Student: I'm looking at a minibinder of 81 residues against formylmethanofuran dehydrogenase subunit C from Planctomycetia, possibly just one domain of it.
The target: MTGGTILVDGNAGNETGCTMRRGLIAIGGSAGDMVGFNMIAGTVFVFGECGIRPGAGMRRGTLGLLGPNPPQLLPTFRYASTYQPQVVRLMLRTLRDKGLRLDESLFDAEFDLYHGDLVALGKGEVLFRHSVAV
The starting design: MSKIKIKGKNFSVEFDLSDDTFKPAKFSFSEFTVIFESNGKPTRIFMSLDDPDDDDMFRQVKQIIRSNIKKGKKKLTFEKN

Structure prediction before any mutation:
């Protein structure tokens, strides 16, 4: 495992993961605005709600914004695919085993992948839980 | 409050909440949990470091701690895992 791990059974504030270079942050509750601002690399999961402009300026790394009400992404992010990544399922299992209370339906969910921020390097990934169209 | 010191049996770490450049005064690396309590509803921050000089991860933890203190959580409990 490269980098450290931060698990929060609770909430975080604005700019969670700002300029992060490596490691894993998992927020069991909600976060604020600008999650992953200028992220260089690493992984941030937020299982509750988060605020505006997630991933602004991110170069690489992954933001899993897996709450029930995903925010609107900046127009500099582009949809790539919808899939059920095994790596995410393994990470979800590990987080649950470490004590985070996760929505069990996430383990069978598909995720919408976006790439950005295109104003920076554009190699970052944002995942939303795929919602079934009504 | 600008500094929070967390001491365990075999280590200590100090967070300077007024300084965005996080530098632990004493290094101890392993797993630890910081618990914030307000009205009986704790927030638990588990941290596991593989590099004692990882200023970035300590800065991330400091930012999360700062946000919870602003929400009125004042009691800190330290547990080594």
């Amino acid at each position: 495992m490269t980098g450290g791990t931060i698990l929060v059974d609770g909430n975080a504030g604005n700019e969670t993961g700002c300029t992060m270079r490596r490691g894993l942050i998992a927020i069991g509750g909600s976060a604020g605005d600008m999650v992953g601002f200028n992220m260089i690399a690493g992984t941030v999961f937020v299982f509750g709600e988060c605020g505006i402009r997630p991933g602004a300026g991110m170069r690489r790394g992954t933001l899993g914004l897996l709450g029930p009400n995903p925010p609107q992404l900046l127009p500099t992010f582009r949809y790539a695919s919808t899939y059920q990544p095994q790596v995410v399922r393994l990470m979800l299992r590990t987080l649950r085993d470490k004590g985070l209370r996760l929505d069990e339906s996430l383990f069978d969910a598909e995720f919408d992948l976006y790439h950005g921020d295109l104003v920076a390097l554009g190699k970052g990934e944002v995942l939303f839980r795929h919602s079934v169209a009504v | 409050m600008s500094k929070i010191k967390i001491k365990g049996k075999n280590f200590s770490v100090e967070f300077d909440l007024s300084d965005d450049t996080f530098k632990p005064a004493k290094f101890s690396f392993s797993e630890f949990t910081v618990i914030f309590e307000s009205n009986g509803k704790p927030t638990r921050i588990f941290m596991s470091l593989d590099d004692p000089d990882d200023d970035d991860m300590f800065r991330q933890v400091k930012q999360i701690i700062r946000s919870n203190i602003k929400k009125g959580k004042k009691k800190l409990t330290f547990e080594k895992n």
How does the binder sit?

Tutor: Two parts of it do most of the work. Its strand 4, residues 43 to 48, lies beside a target strand, sharing backbone hydrogen bonds with the target's Thr5, Leu7 and Asp9. Its helix 1 runs across the same face: Met57, Val61 and Ile64 cover the target's hydrophobic Ile6 and Val8, while polar side chains reach the loops around Asn11 to Cys18. Between strand and helix, the binder's Asp51 and Asp54 form salt bridges with the target's Arg22. Keep in mind that all of this, structures and binding effects alike, is computed; nothing here has been measured.

Student: Take the mutant Ile45→Val + Gln60→Asn + Ile64→Glu. How does it compare with the starting design?

Tutor: It ranks far lower, so the starting design stays the baseline. There, Ile45 and Ile64 pack on the target's Val8, and Gln60's side chain hydrogen-bonds to the backbone of Gly17 and Cys18. The mutant has no dependable modelled placement, so its new contacts can't be read. A charged Glu64 probably suits greasy Val8 poorly, but the edits can't be separated.

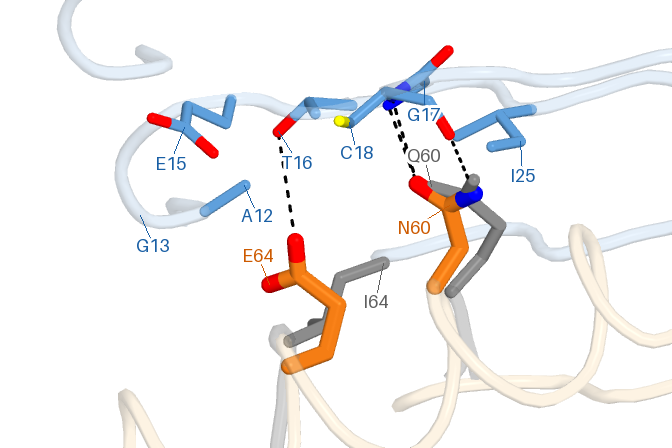
Gln60→Asn and Ile64→Glu, with the old side chains in gray, the new ones in orange and target residues, including Gly17, Cys18 and Ile25, in blue. Dashes in these pictures mark polar contacts in a single prediction; some don't hold up in repeat predictions, and the text doesn't count them.

Student: And Ile45→Phe + Met57→Ile?

Tutor: Predicted binding is weaker, and the baseline is unchanged. Met57, on helix 1, packs on the target's Gly4, Thr5 and Ile6; Ile45 sits on Val8. Again the mutant's placement is too uncertain to show what replaces those contacts. Both new side chains are still hydrophobic, so a poor fit in size is a likelier problem than polarity.

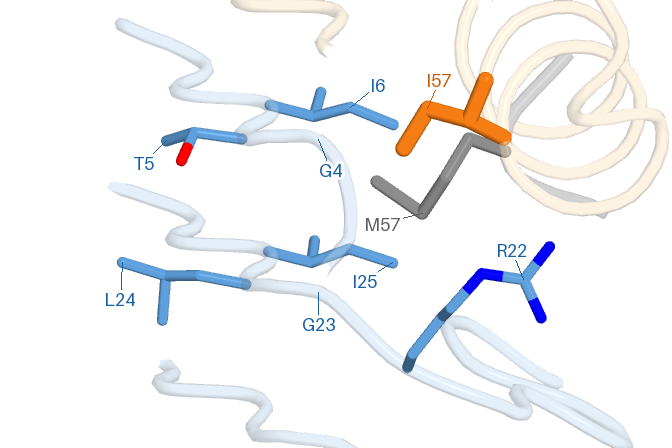
Met57→Ile beside the target's Gly4, Thr5 and Ile6.

Student: What about Leu49→Val + Gln60→Asp + Lys71→Glu?

Tutor: This one ranks lower, and isn't kept. Leu49 only grazes the target's Gly4, and Lys71 only grazes Asn11 and Ala12, so Gln60 has the most to lose: its bonds to the Gly17 and Cys18 backbone and its packing on Gly17 and Ile25. Asp60 may suffer from bringing a negative charge where a neutral amide sat, though no clear pose confirms it.

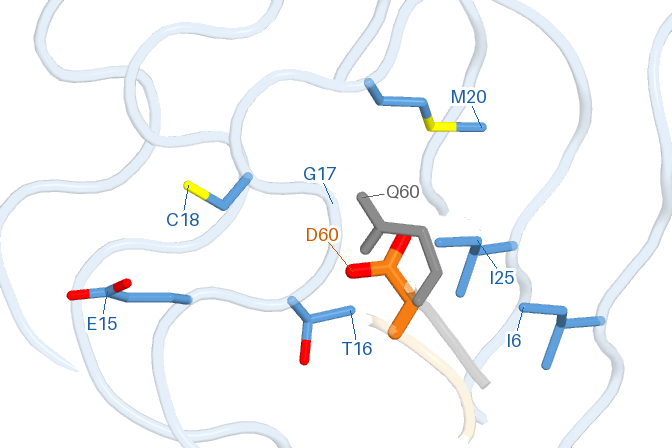
Gln60→Asp near the target's Gly17, Cys18 and Ile25.

Student: Now Arg44→Asn + Asp54→Trp.

Tutor: Predicted affinity falls a long way, so the baseline holds. Arg44 pairs with the target's Asp9 backbone to backbone, and Asp54, in the loop, has its salt bridge with Arg22. Trp54 carries no charge to keep that bridge, which may be part of the loss. The mutant's own contacts are too poorly defined to say more.

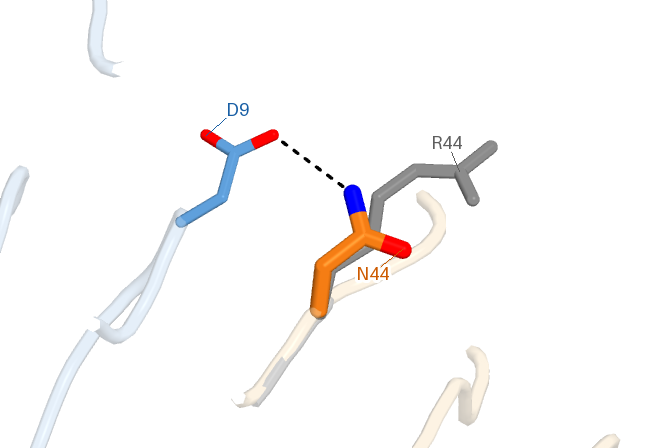
Arg44→Asn beside the target's Asp9.

Student: Next is Asp50→Pro + Gln60→Asn + Lys80→Glu.

Tutor: It ranks higher, and all three edits enter the baseline. Pro50 gives up a hydrogen bond to the backbone of the target's Gly3 but packs on both Gly3 and Gly4. Asn60 keeps every contact Gln60 had, plausibly because it carries the same amide group. Residue 80 touches nothing before or after. The unedited Asp56 shifts too, gaining a salt bridge with the target's Arg21 and a hydrogen bond to Thr19. Which edit helps is unresolved.

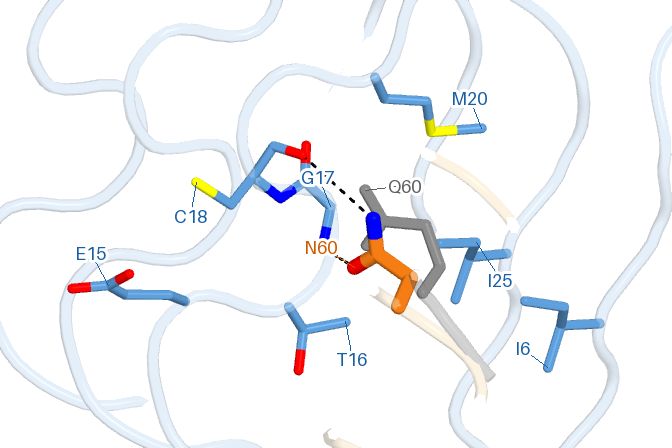
Gln60→Asn near the target's Gly17, Cys18 and Ile25.

Student: On that new baseline, how does Arg44→Trp + Ser48→Lys + Ile64→Leu do?

Tutor: It ranks lower and is dropped, despite some gains. Trp44 packs on the target's Leu7, Asp9, Gly99 and Leu100, and Leu64 covers Ile6, Val8 and Ala12. Lys48 keeps its backbone pairing with Thr5. Elsewhere, though, Asp51 loses its salt bridge with Arg22 and Met57 its packing on Ile6. Those losses may outweigh the new surface.

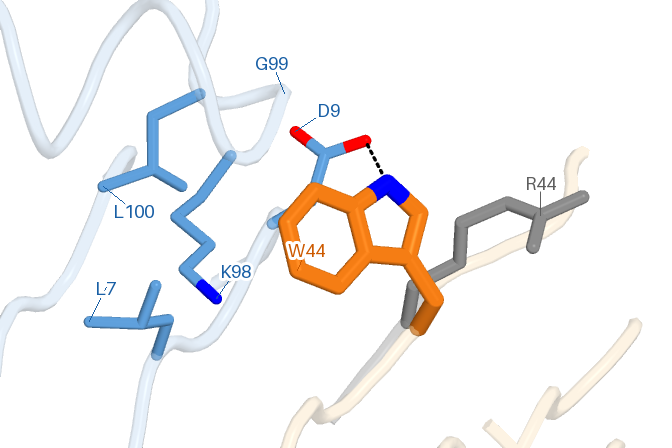
Arg44→Trp among the target's Leu7, Asp9, Gly99 and Leu100.

Student: Try Met47→Ser + Asp56→Trp + Lys71→Ala.

Tutor: Weaker predicted binding, so no change to the baseline. Trp56 packs on the target's Met20, Arg21 and Arg22 but replaces Asp56's salt bridge with Arg21 and hydrogen bond to Thr19. Asp51 also loses Arg22, and Met57 loses Met20 and Ile25. Trp's bulk may be disturbing its neighbors. Positions 47 and 71 make only light contact at best.

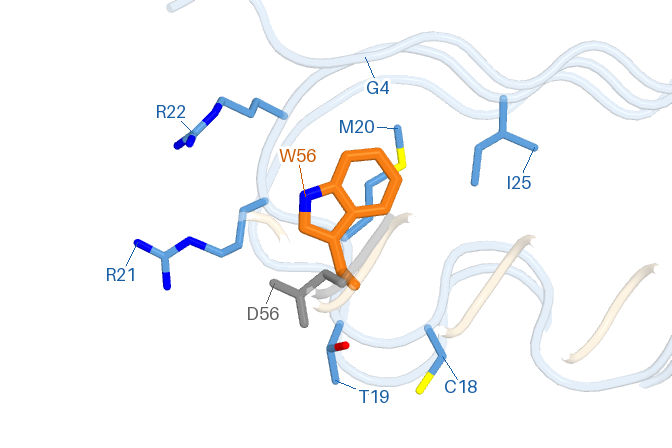
Asp56→Trp beside the target's Met20, Arg21 and Arg22.

Student: Does a small residue there fare differently, in Ser48→Glu + Asp56→Ser + Ile65→Val?

Tutor: The mutant ranks lower, and the baseline stands. Yet Glu48 keeps the backbone pairing with the target's Thr5 and adds a hydrogen bond to it, while Ser56 bonds to the backbone of Thr19 and Arg21. Asp53 even gains a salt bridge with Arg22. Pro50 does lose its packing on Gly3, but the contacts don't really explain the result.

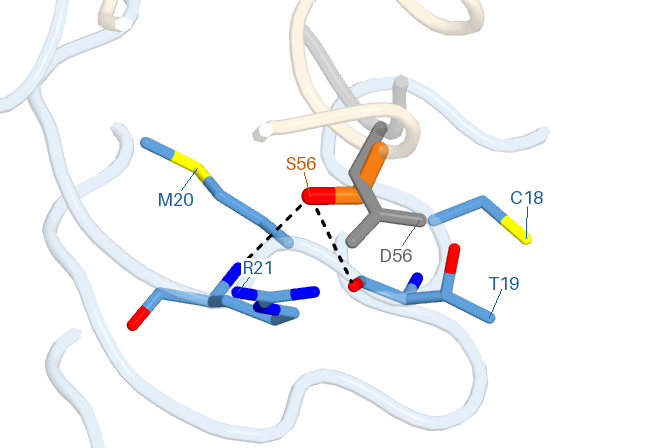
Asp56→Ser near the target's Thr19, Met20 and Arg21.

Student: And Asp56→Ser + Met57→Thr?

Tutor: Predicted affinity falls, so this is set aside. In the baseline Met57 packs on the target's Gly4, Thr5, Ile6, Met20 and Ile25; Thr57 merely brushes Gly4, Ile6 and Arg22. A shorter, more polar side chain probably covers this hydrophobic patch less well. Ser56 packs on Met20 and bonds to Arg21's backbone, so its share of the loss is unclear.

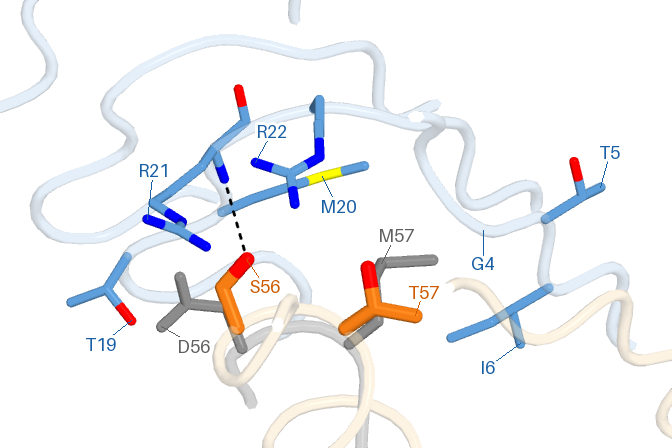
Met57→Thr and Asp56→Ser beside the target's Ile6, Met20 and Arg21.

Student: Then Ile45→Met + Met47→Val + Asp56→Ser.

Tutor: Predicted binding is stronger, and the three edits join the baseline. Met45 packs on the target's Ile6 as well as Val8, perhaps because it is longer than Ile. Val47 still only skims Thr5. Ser56 packs on Thr19 without the Arg21 salt bridge, so the same edit at 56 now appears in a gain as well as in losses. Arg44's backbone also picks up a hydrogen bond to Asp9.

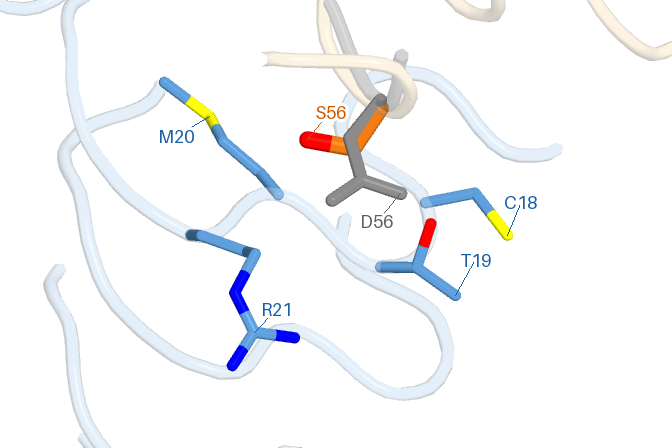
Asp56→Ser near the target's Thr19 and Arg21.

Student: What happens with Arg44→Ala + Phe46→Val + Asp51→Glu?

Tutor: It ranks lower; the baseline keeps its residues. Ala44 and Val46 preserve the strand's backbone pairing with the target's Asp9 and Leu7, though position 44 loses its extra bond to Asp9. Val46 no longer packs on Leu7, likely because it is smaller than Phe. Glu51 has the right charge, but its salt bridge with Arg22 is gone.

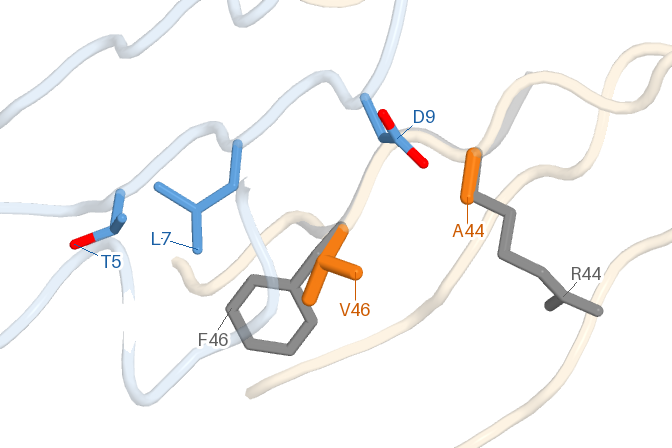
Phe46→Val and Arg44→Ala beside the target's Leu7 and Asp9.

Student: Consider Met45→Ile + Pro50→Phe + Ser56→Asp, which restores two starting residues.

Tutor: This mutant ranks lower, so Met45, Pro50 and Ser56 stay. Ile45 loses the target's Ile6, and Phe50 only grazes Gly3 and Gly4, where Pro50 packs on both and on Thr2. Asp56 does recover its salt bridge with Arg21 and bond to Thr19. Evidently those polar contacts don't make up for the rest in the prediction.

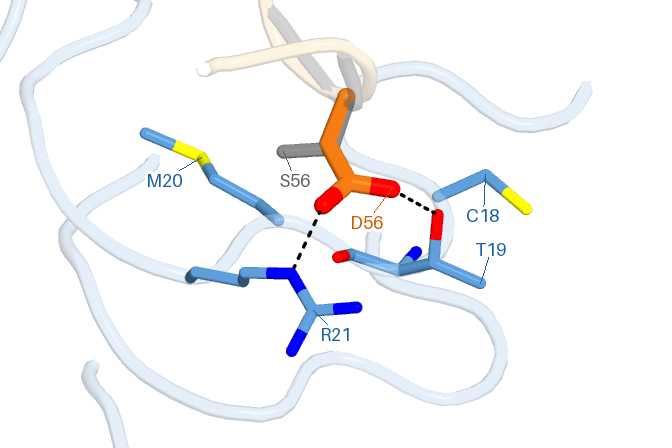
Ser56→Asp near the target's Thr19 and Arg21.

Student: How about Ser67→His + Lys71→Ser?

Tutor: It ranks about level, and the baseline is left alone. His67 exchanges a hydrogen bond to the backbone of the target's Gly13 for packing on Ala12 and Gly13, perhaps an even trade. Ser71 loses only Lys71's faint touch on Asn11 and Ala12.

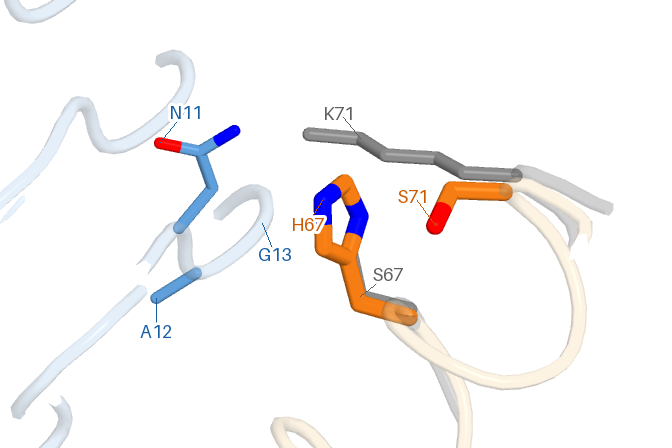
Ser67→His and Lys71→Ser beside the target's Asn11, Ala12 and Gly13.

Student: And Arg44→Phe + Pro50→Glu + Met57→Glu?

Tutor: Predicted affinity falls sharply, and nothing is kept. Glu57 swaps Met57's broad packing for one hydrogen bond to the backbone of the target's Gly4. A charged group is probably a poor match for Ile6, Met20 and Ile25. Phe44 packs on Asp9, and Glu50 still packs on Gly3 and Gly4, so neither shows an obvious fault.

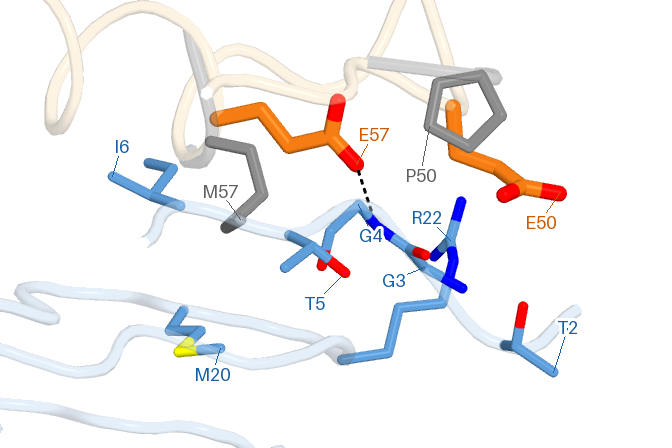
Met57→Glu and Pro50→Glu near the target's Gly3, Gly4 and Ile6.

Student: Next, Met45→Gln + Phe46→Tyr + Asn60→Arg.

Tutor: It ranks far lower, so the baseline remains. Three working contacts are altered together: Met45 on the target's Ile6 and Val8, Phe46 on Leu7, and Asn60 at Gly17, Cys18 and Ile25. No trustworthy pose shows what follows. Polar Gln45 is probably a poor partner for Ile6 and Val8, but blame can't be divided.

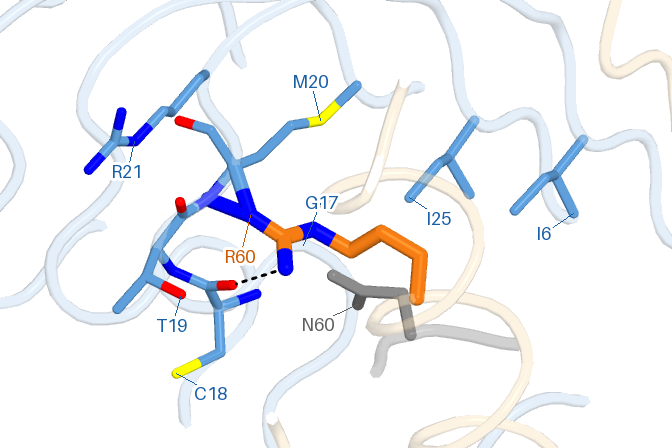
Asn60→Arg near the target's Gly17, Cys18 and Ile25.

Student: What of Ser30→Ala + Val61→Leu?

Tutor: It ranks higher, and both edits are carried forward. The contacts don't say why. Leu61 only brushes the target's Ile6, where Val61 packs on it; Met57 loses Thr5 and Ile64 loses Val8. Residue 30 never touches the target.

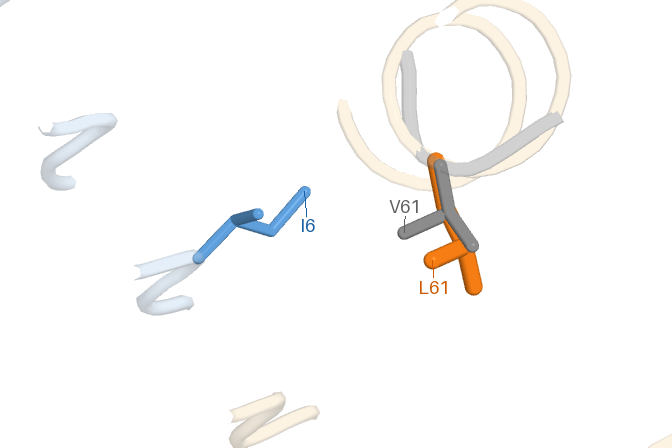
Val61→Leu beside the target's Ile6.

Student: And Val13→Ile + Phe29→Lys + Ser67→Asp + Asn68→Tyr?

Tutor: Predicted binding is stronger, and all four edits are adopted. Tyr68 keeps the hydrogen bond to the backbone of the target's Asn11 and also packs on that residue, as a larger aromatic side chain plausibly can. Asp67 loses its bond to Gly13 and just grazes Gly13 and Asn14. Residues 13 and 29 make no target contact, so their effect is unknown.

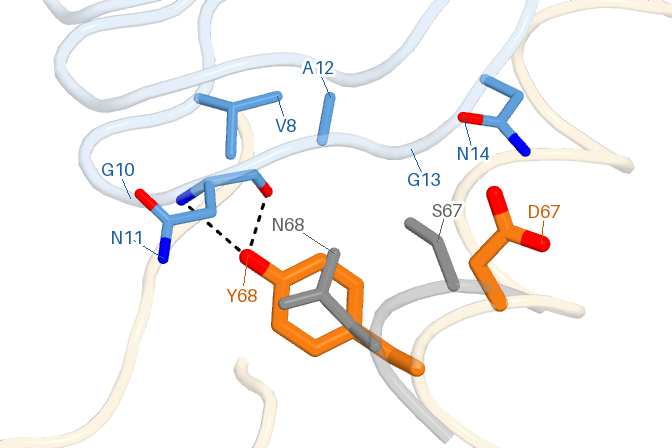
Asn68→Tyr and Ser67→Asp near the target's Asn11, Gly13 and Asn14.

Student: So which design finishes on top?

Tutor: That last mutant is the best overall, and it ranks far higher than the starting design.
Its sequence: MSKIKIKGKNFSIEFDLSDDTFKPAKFSKAEFTVIFESNGKPTRMFVSLPDPDDDSMFRNLKQIIRDYIKKGKKKLTFEEN

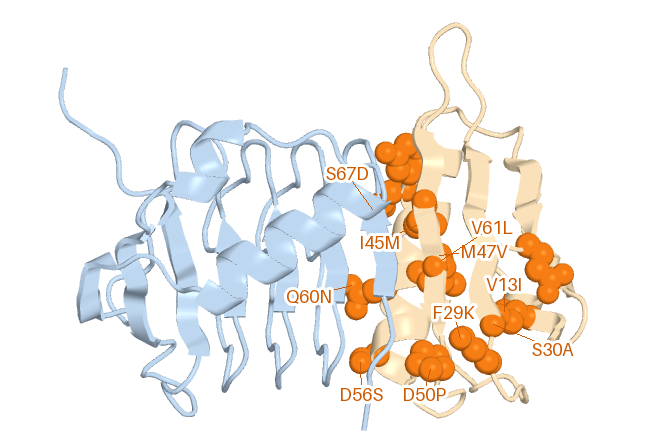
The whole final complex, with the target in pale blue, the binder in pale orange and the side chains that differ from the start as orange spheres.

Student: What does this target want from a binder, then?

Tutor: The predictions favor a strand paired with the target's Thr5, Leu7 and Asp9, backed by a helix. On the strand, position 45 seems to want a flexible hydrophobic chain like Met, over Ile6 and Val8; Val, Phe, Ile and Gln all appear in weaker mutants. Phe46 is worth keeping on Leu7, and so is Arg44, since all four replacements there come with losses, though never alone.

On the helix, Met57 is the clearest anchor: Ile, Thr and Glu each accompany a drop. Position 60 favors a neutral amide, Gln or Asn, at Gly17 and Cys18, while Asp and Arg coincide with losses. Tyr68 looks useful against Asn11. Position 56 tolerates Ser, but its record depends on the company it keeps.

In the loop, Pro50 suits Gly3 and Gly4 better than Phe or Glu seems to, and acids at 51 and 54 suit Arg22, with Asp apparently better than Glu at 51. What to avoid is charge over the Ile6, Val8 and Ile25 patch, and bulk at 56. Because edits arrive in groups, treat each of these as a lead to test singly, not a rule.